The target is the transcriptional regulator MraZ.

Target sequence: MFRGATLVNLDSKGRLSVPTRYREQLLENAAGQMVCTIDIYHPCLLLYPLPEWEIIEQKLSRLSSMNPVERRVQRLLLGHASECQMDGAGRLLIAPVLRQHAGLTKEVMLVGQFNKFELWDETTWHQQVKEDIDAEQLATGDLSERLQDLSL

Starting binder: SENEKALKIFKEFLKELRERGASEEVIDLFIDQFFFKYKASKKKAGKGKAYTPKQYFRALRTYGNQIEYDDDISDEDVKIVKDVFEKLKPKVQ

This is the structural model for those sequences.
Amino acid sequence: MFRGATLVNLDSKGRLSVPTRYREQLLENAAGQMVCTIDIYHPCLLLYPLPEWEIIEQKLSRLSSMNPVERRVQRLLLGHASECQMDGAGRLLIAPVLRQHAGLTKEVMLVGQFNKFELWDETTWHQQVKEDIDAEQLATGDLSERLQDLSL
Amino acid sequence: SENEKALKIFKEFLKELRERGASEEVIDLFIDQFFFKYKASKKKAGKGKAYTPKQYFRALRTYGNQIEYDDDISDEDVKIVKDVFEKLKPKVQ
């Protein structure tokens, strides 16, 4: 399970430094293989260990190609999927088109999200967090059933 | 062992790269990457979970596809790497 946000560097060739605490786990469970794709809802990237990506692929394969919305989701997520292999220095190359989609610069937030990571430009991440906090403070709508059960 | 099988195939991979005129830079990159995984796989072998040759070569193929984005790697080297992976594909299946 991945959690928390870590500031990491993206070098001039587009290689992302994986935090050392994750490297052995990724080698053990995924042989250092990852898949990176776009998020369709936010200006960030999704980064999955390969076994977790294969589960997502199975779910995507069950969508109907006859349904235009579902076909669009398949095209966006599968069409942007890029395999990455962690190197001996613990780095992953992020494909240029993906870096452009997320507006990645030198400083990237690697955000743990259970079975995957999100990659955000640092500035965009902080702005998103601020906007999310502001929206929550102004929210007047009903909470979902699952949110109502959550005790914080 | 699985690690010994993978090493035998990797030596063939290096031989094919050299015969086709791959640069020493590309050869060294693959040597570094292979032995990085080999070291990790040896740690797993004590638990009976060494990487298989198929796992090694899927990872190397992914790495080879990524070097296409490296401006320091020539288009000729990228083509050589792809050709060698296709030649060795039957041996890893």

All structures, and all verdicts on whether a substitution strengthens, weakens or maintains binding, are computed rather than measured.

What does lysine in place of Arg58, in the binder's third helix, do?

Prediction: The mutant underperforms the starting design in silico. Arg58 forms salt bridges with target Glu54 and Glu83 and rests against target Gln33 and Leu50. Lysine keeps the charge but yields no reliable pose, so charge alone seems insufficient.

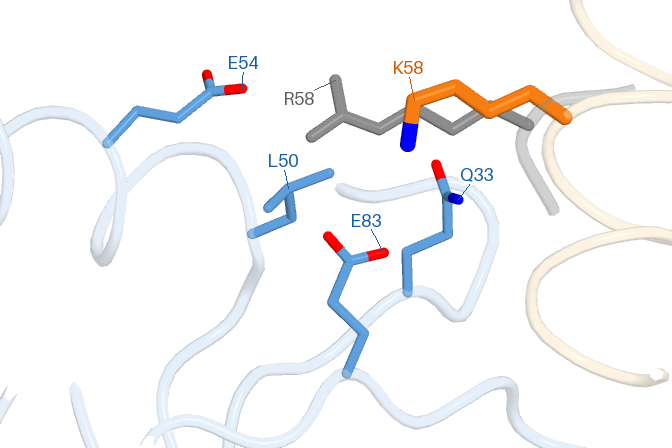
Lysine (orange) in place of Arg58 (gray), with target Gln33, Leu50, Glu54 and Glu83 in blue. These views use one predicted model apiece and draw its polar contacts as dashes; some don't hold up in repeat predictions, and the text doesn't count them.

How does methionine fare in place of the binder's loop residue Tyr51?

Prediction: It underperforms by a wide margin. Tyr51 hydrogen-bonds to the backbone of target Leu27 and lies against target Ala31. Methionine has neither ring nor hydroxyl, and the complex cannot be modelled with confidence.

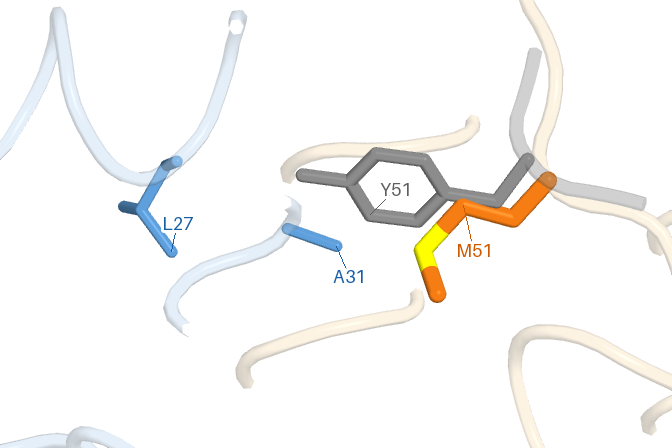
Methionine in place of Tyr51, with target Leu27 and Ala31.

And valine in place of Tyr51?

Prediction: This mutant also greatly underperforms, again without a trustworthy pose. Short, branched valine probably cannot reach where tyrosine does.

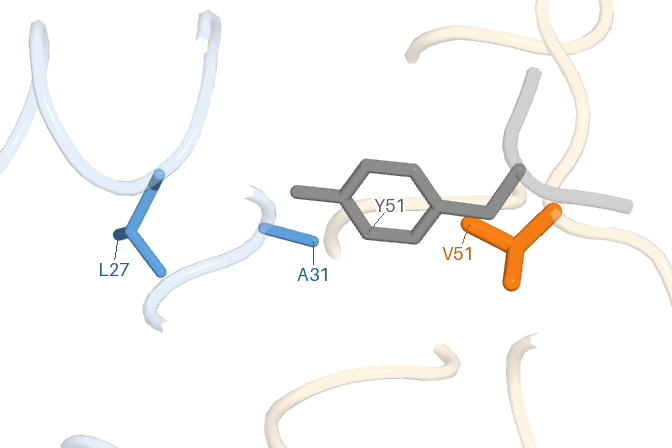
Valine in place of Tyr51, with target Leu27 and Ala31.

What about serine in place of Gln66, in the binder's third helix?

Prediction: Serine underperforms. Gln66 hydrogen-bonds to the backbone of target Gln85 and leans on target Leu93. Serine may be too short for that, though its placement is too uncertain to tell.

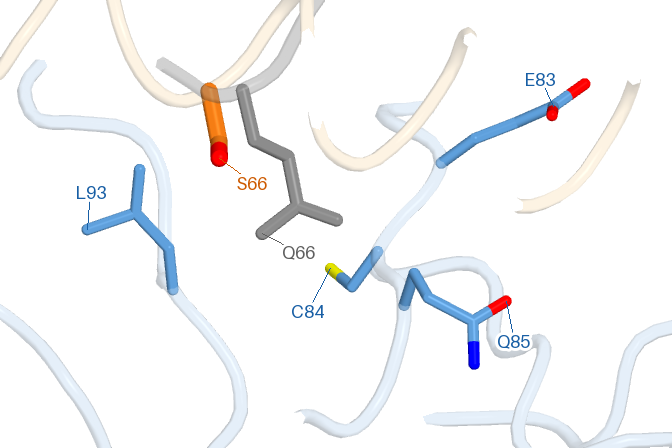
Serine in place of Gln66, with target Gln85 and Leu93.

What happens with leucine in place of Lys44, in the binder's second helix?

Prediction: The mutant far outperforms the start in silico and becomes the incumbent, the design on which further substitutions are made. Lys44 made a salt bridge with target Glu28 and a hydrogen bond to its backbone. Leucine packs against that glutamate instead, while binder Lys47 and Lys49 take over the charge pairing. This arrangement appears to outweigh lost hydrogen bonds to the target backbone at Gln85 and Met86.

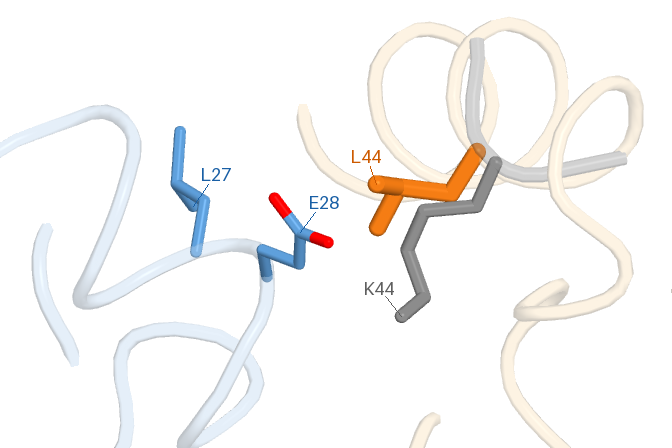
Leucine in place of Lys44, with target Leu27 and Glu28.

How does tryptophan do in place of Asp72, in a binder loop?

Prediction: It underperforms the incumbent. Asp72 pairs with the positive charge of target Lys13, which tryptophan only grazes. The missing salt bridge is the likely cost.

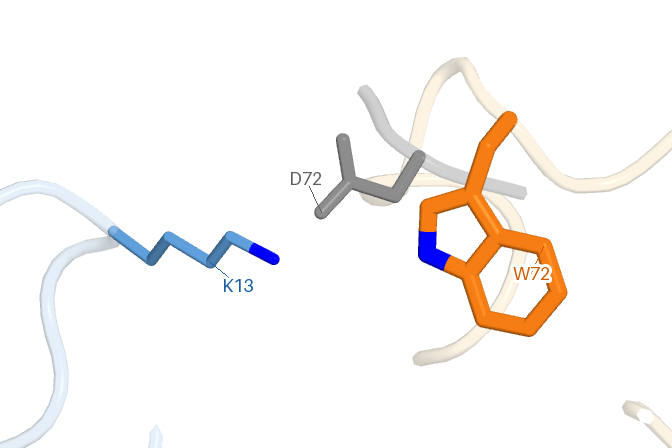
Tryptophan in place of Asp72, with target Lys13.

Suppose the binder's third helix carries tyrosine in place of Gln55 and threonine in place of Tyr69?

Prediction: The pair underperforms heavily. Tyr69 covers a nonpolar patch of target Leu93, Ala95 and Pro96, whereas threonine merely brushes Leu93. Position 55 hardly meets the target either way, so suspicion falls on the lost ring, though neither substitution is tested alone.

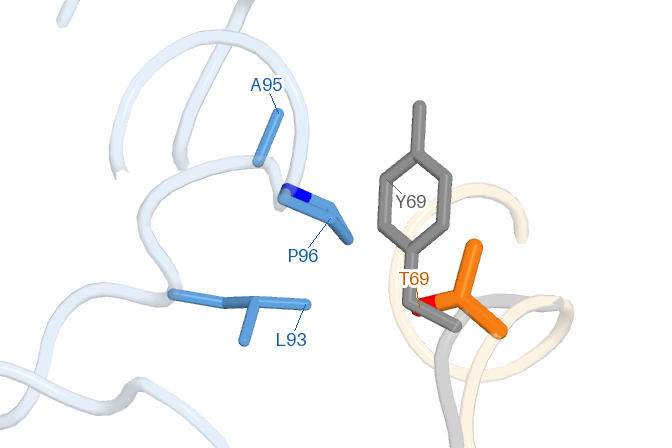
Threonine in place of Tyr69, with target Leu93, Ala95 and Pro96.

What of phenylalanine in place of Gln55 with aspartate in place of Tyr69?

Prediction: Here too the mutant greatly underperforms. The backbone of Phe55 gains a hydrogen bond to target Gln33, but Asp69 holds no lasting contact. A small, charged side chain presumably suits the nonpolar patch poorly.

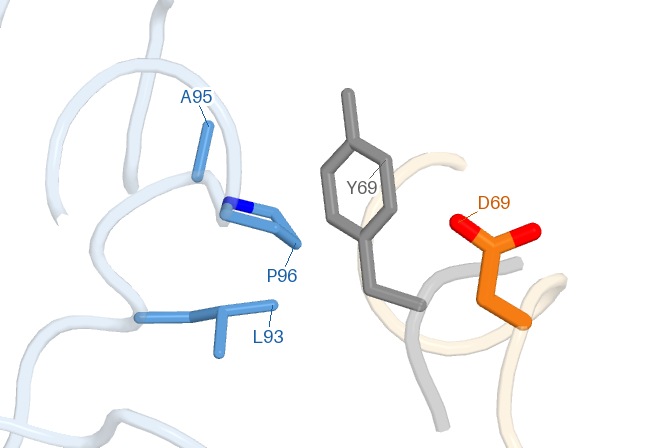
Aspartate in place of Tyr69, with target Leu93, Ala95 and Pro96.

How does isoleucine in place of binder Gln66 compare?

Prediction: It underperforms in silico. In the incumbent, Gln66 hydrogen-bonds to the target backbone at Glu83 and Leu93. Isoleucine still packs against Leu93 but cannot form those bonds. Taken with serine, this suggests that both length and a polar tip matter.

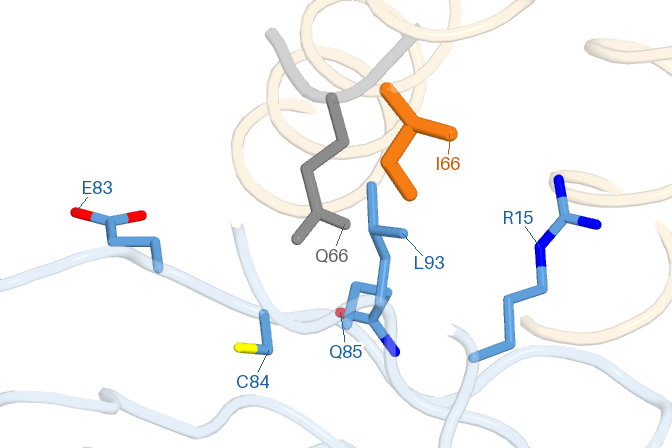
Isoleucine in place of Gln66, with target Glu83, Gln85 and Leu93.

What does tyrosine in place of Phe36, in the binder's second helix, bring?

Prediction: The mutant underperforms. Either ring sits against target Leu27, Asp87 and Gly88, so the contacts do not explain the difference. The added hydroxyl may be costly to bury.

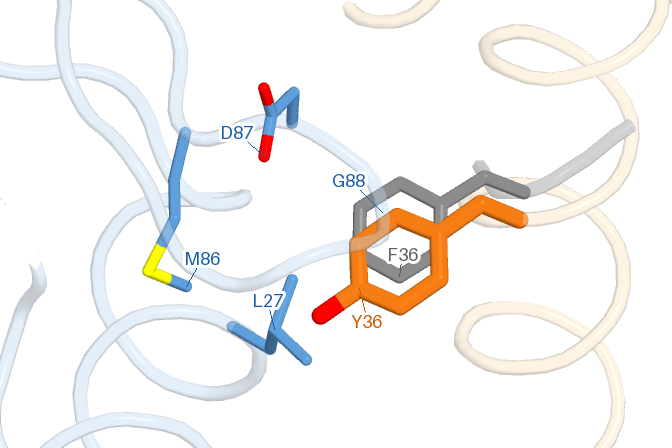
Tyrosine in place of Phe36, with target Leu27, Asp87 and Gly88.

What if the binder has arginine in place of Phe36 and histidine in place of Arg58?

Prediction: It underperforms severely, and no dependable pose emerges. One substitution puts a charge where a nonpolar ring packed, and the other shortens and largely neutralizes the partner of target Glu54 and Glu83. Their effects cannot be separated.

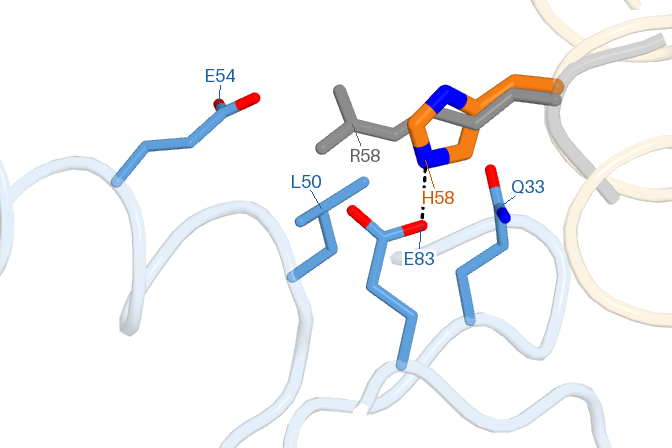
Histidine in place of Arg58, with target Leu50, Glu54 and Glu83.

How about leucine in place of Pro53 and phenylalanine in place of Ile67, both in the binder's third helix?

Prediction: This mutant outperforms the incumbent, and both substitutions are kept. Neither position holds a stable contact with the target, before or after. Elsewhere, binder Gln33 regains its hydrogen bond to the backbone of target Met86 and binder Lys37 settles against target Gln85, while binder Gln66 loses its bond to target Glu83. The benefit may be indirect, perhaps through a steadier helix or core.

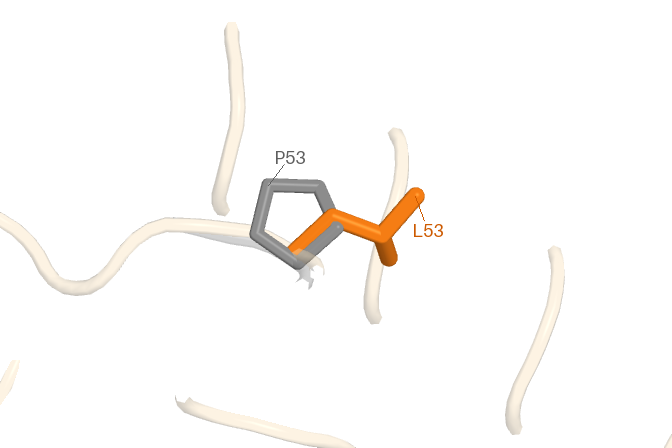
Leucine in place of Pro53, with no target residue near enough to draw.

What follows from proline in place of binder Leu44?

Prediction: Proline underperforms by a large margin. Target Glu28 loses its packing with binder positions 44 and 49 and its salt bridge with binder Lys47. Lacking a backbone amide hydrogen, proline probably distorts the second helix.

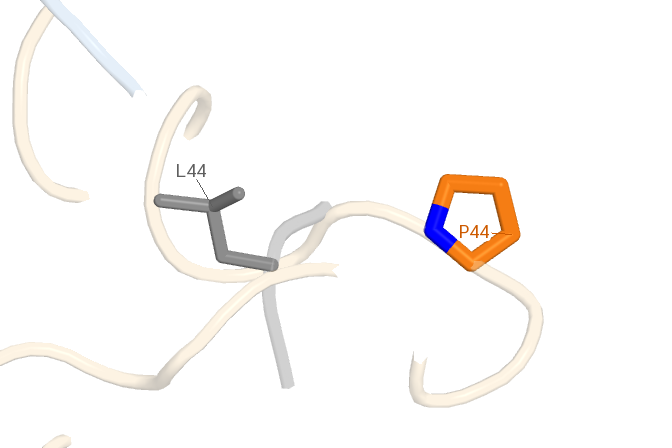
Proline in place of Leu44, with the old binder laid onto the new pose and no target residue close enough to show.

And arginine in place of Leu44, together with phenylalanine in place of Tyr51?

Prediction: The combination greatly underperforms. Arg44 packs against target Glu28 and bonds to its backbone, but binder Lys47 loses its salt bridge there. Phe51 still meets target Ala31 yet has no hydroxyl for the backbone of target Leu27. Either substitution, or both, could be responsible.

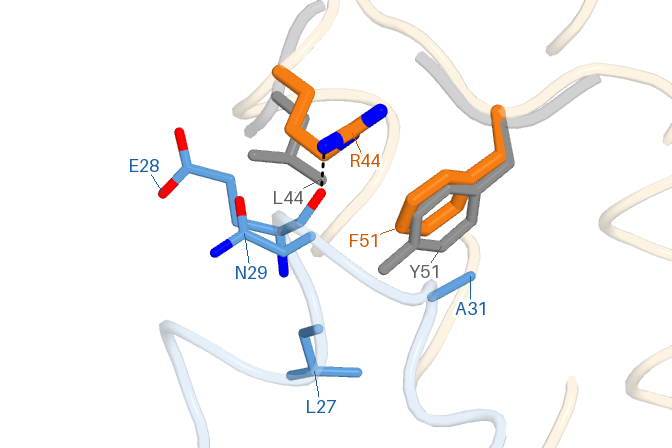
Arginine in place of Leu44 and phenylalanine in place of Tyr51, with target Leu27, Glu28 and Ala31.

How does leucine fare in place of Lys37, in the binder's second helix?

Prediction: It outperforms the incumbent in silico and is carried forward. Lysine hydrogen-bonded to the backbone of target Ala31 and lay against target Gln85; leucine only skims them. However, binder Phe36 now reaches target Met86, and binder Ala40 meets target Leu27. Closer packing by these neighbours may explain the gain.

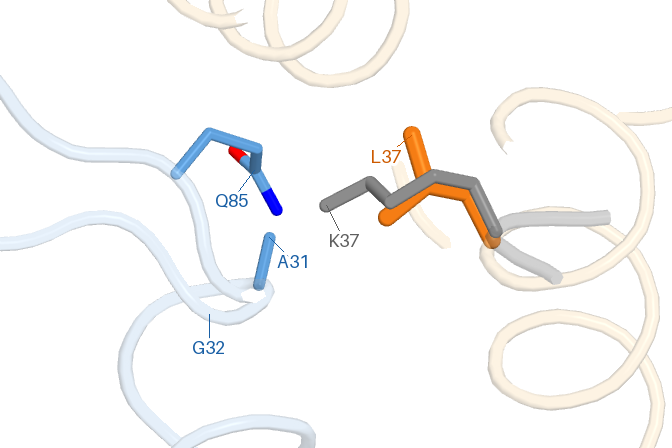
Leucine in place of Lys37, with target Ala31, Gly32 and Gln85.

What comes of asparagine in place of Gln55 and valine in place of Tyr63, in the binder's third helix?

Prediction: The mutant roughly matches the incumbent, which stays. Valine packs against target Gln85 as tyrosine did, and Asn55 picks up target Ala31. Losses elsewhere, including the salt bridge from binder Lys43 to target Glu24, may offset any gain.

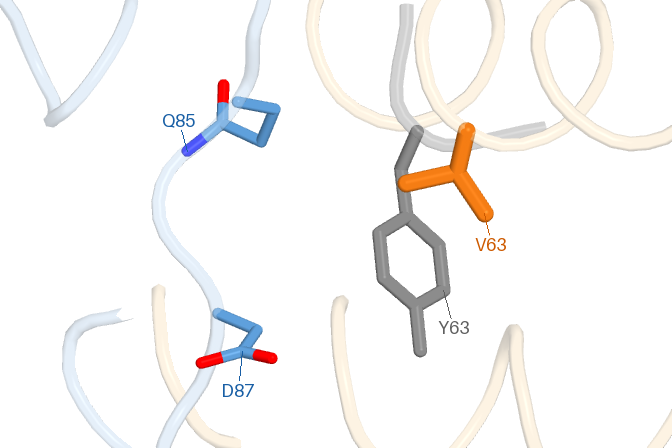
Valine in place of Tyr63, with target Gln85 and Asp87.

What does leucine in place of binder Arg58 do?

Prediction: It performs about level with the incumbent and is not adopted. The salt bridges to target Glu54 and Glu83 vanish, as does packing against target Leu50, leaving a faint touch on target Gln33. Those bridges therefore seem dispensable here. The contacts do not explain why leucine is tolerated when lysine, in the starting design, was not.

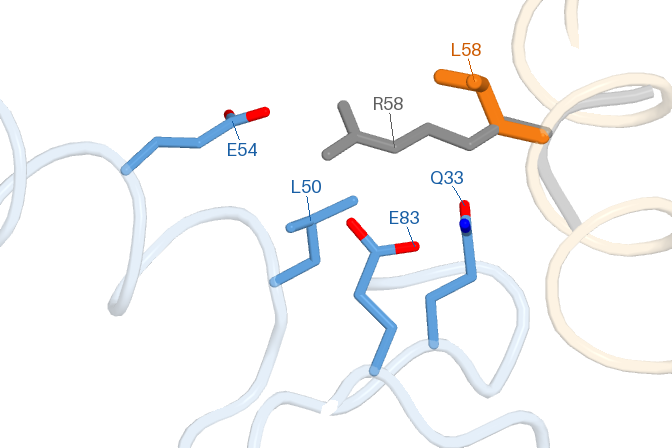
Leucine in place of Arg58, with target Gln33, Leu50, Glu54 and Glu83.

The best design overall has leucine in place of Lys37, Lys44 and Pro53, and phenylalanine in place of Ile67. It far outperforms the start in silico, and its interface is predicted with confidence.

Best binder: SENEKALKIFKEFLKELRERGASEEVIDLFIDQFFFLYKASKKLAGKGKAYTLKQYFRALRTYGNQFEYDDDISDEDVKIVKDVFEKLKPKVQ

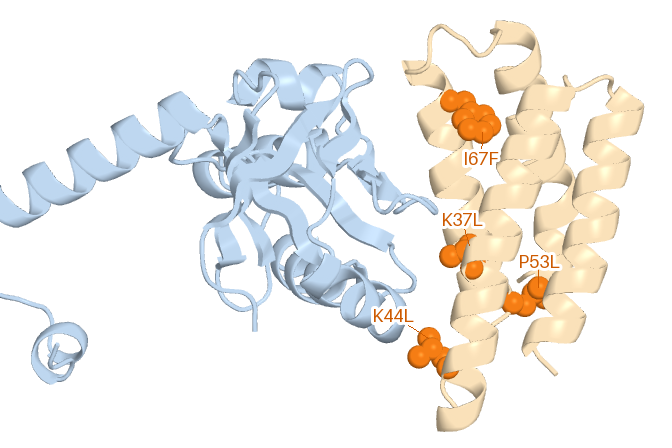
The whole complex, with the target pale blue, the binder pale orange and the side chains that differ from the start as orange spheres.

Against MraZ, the predictions favor aromatic anchors on the binder: phenylalanine at 36 against target Leu27 and the Met86 to Gly88 loop, tyrosine at 51 bonding to the backbone of target Leu27, and, judging from paired substitutions, tyrosine at 69 over target Leu93, Ala95 and Pro96. Among polar side chains, they favor glutamine at 66 to reach the target backbone and aspartate at 72 beside target Lys13.

They also prefer leucine to lysine at binder positions 37 and 44, with Lys47 and Lys49 left to pair with target Glu28, and they favor Leu53 and Phe67 together, outside the direct contacts. Binder positions 55, 58 and 63 accept some variation, although lysine at 58 fares poorly. The changes to avoid, by these predictions, are proline at 44, a hydroxyl on the ring at 36, shorter or nonpolar side chains at 66, tryptophan at 72 and the loss of any aromatic anchor.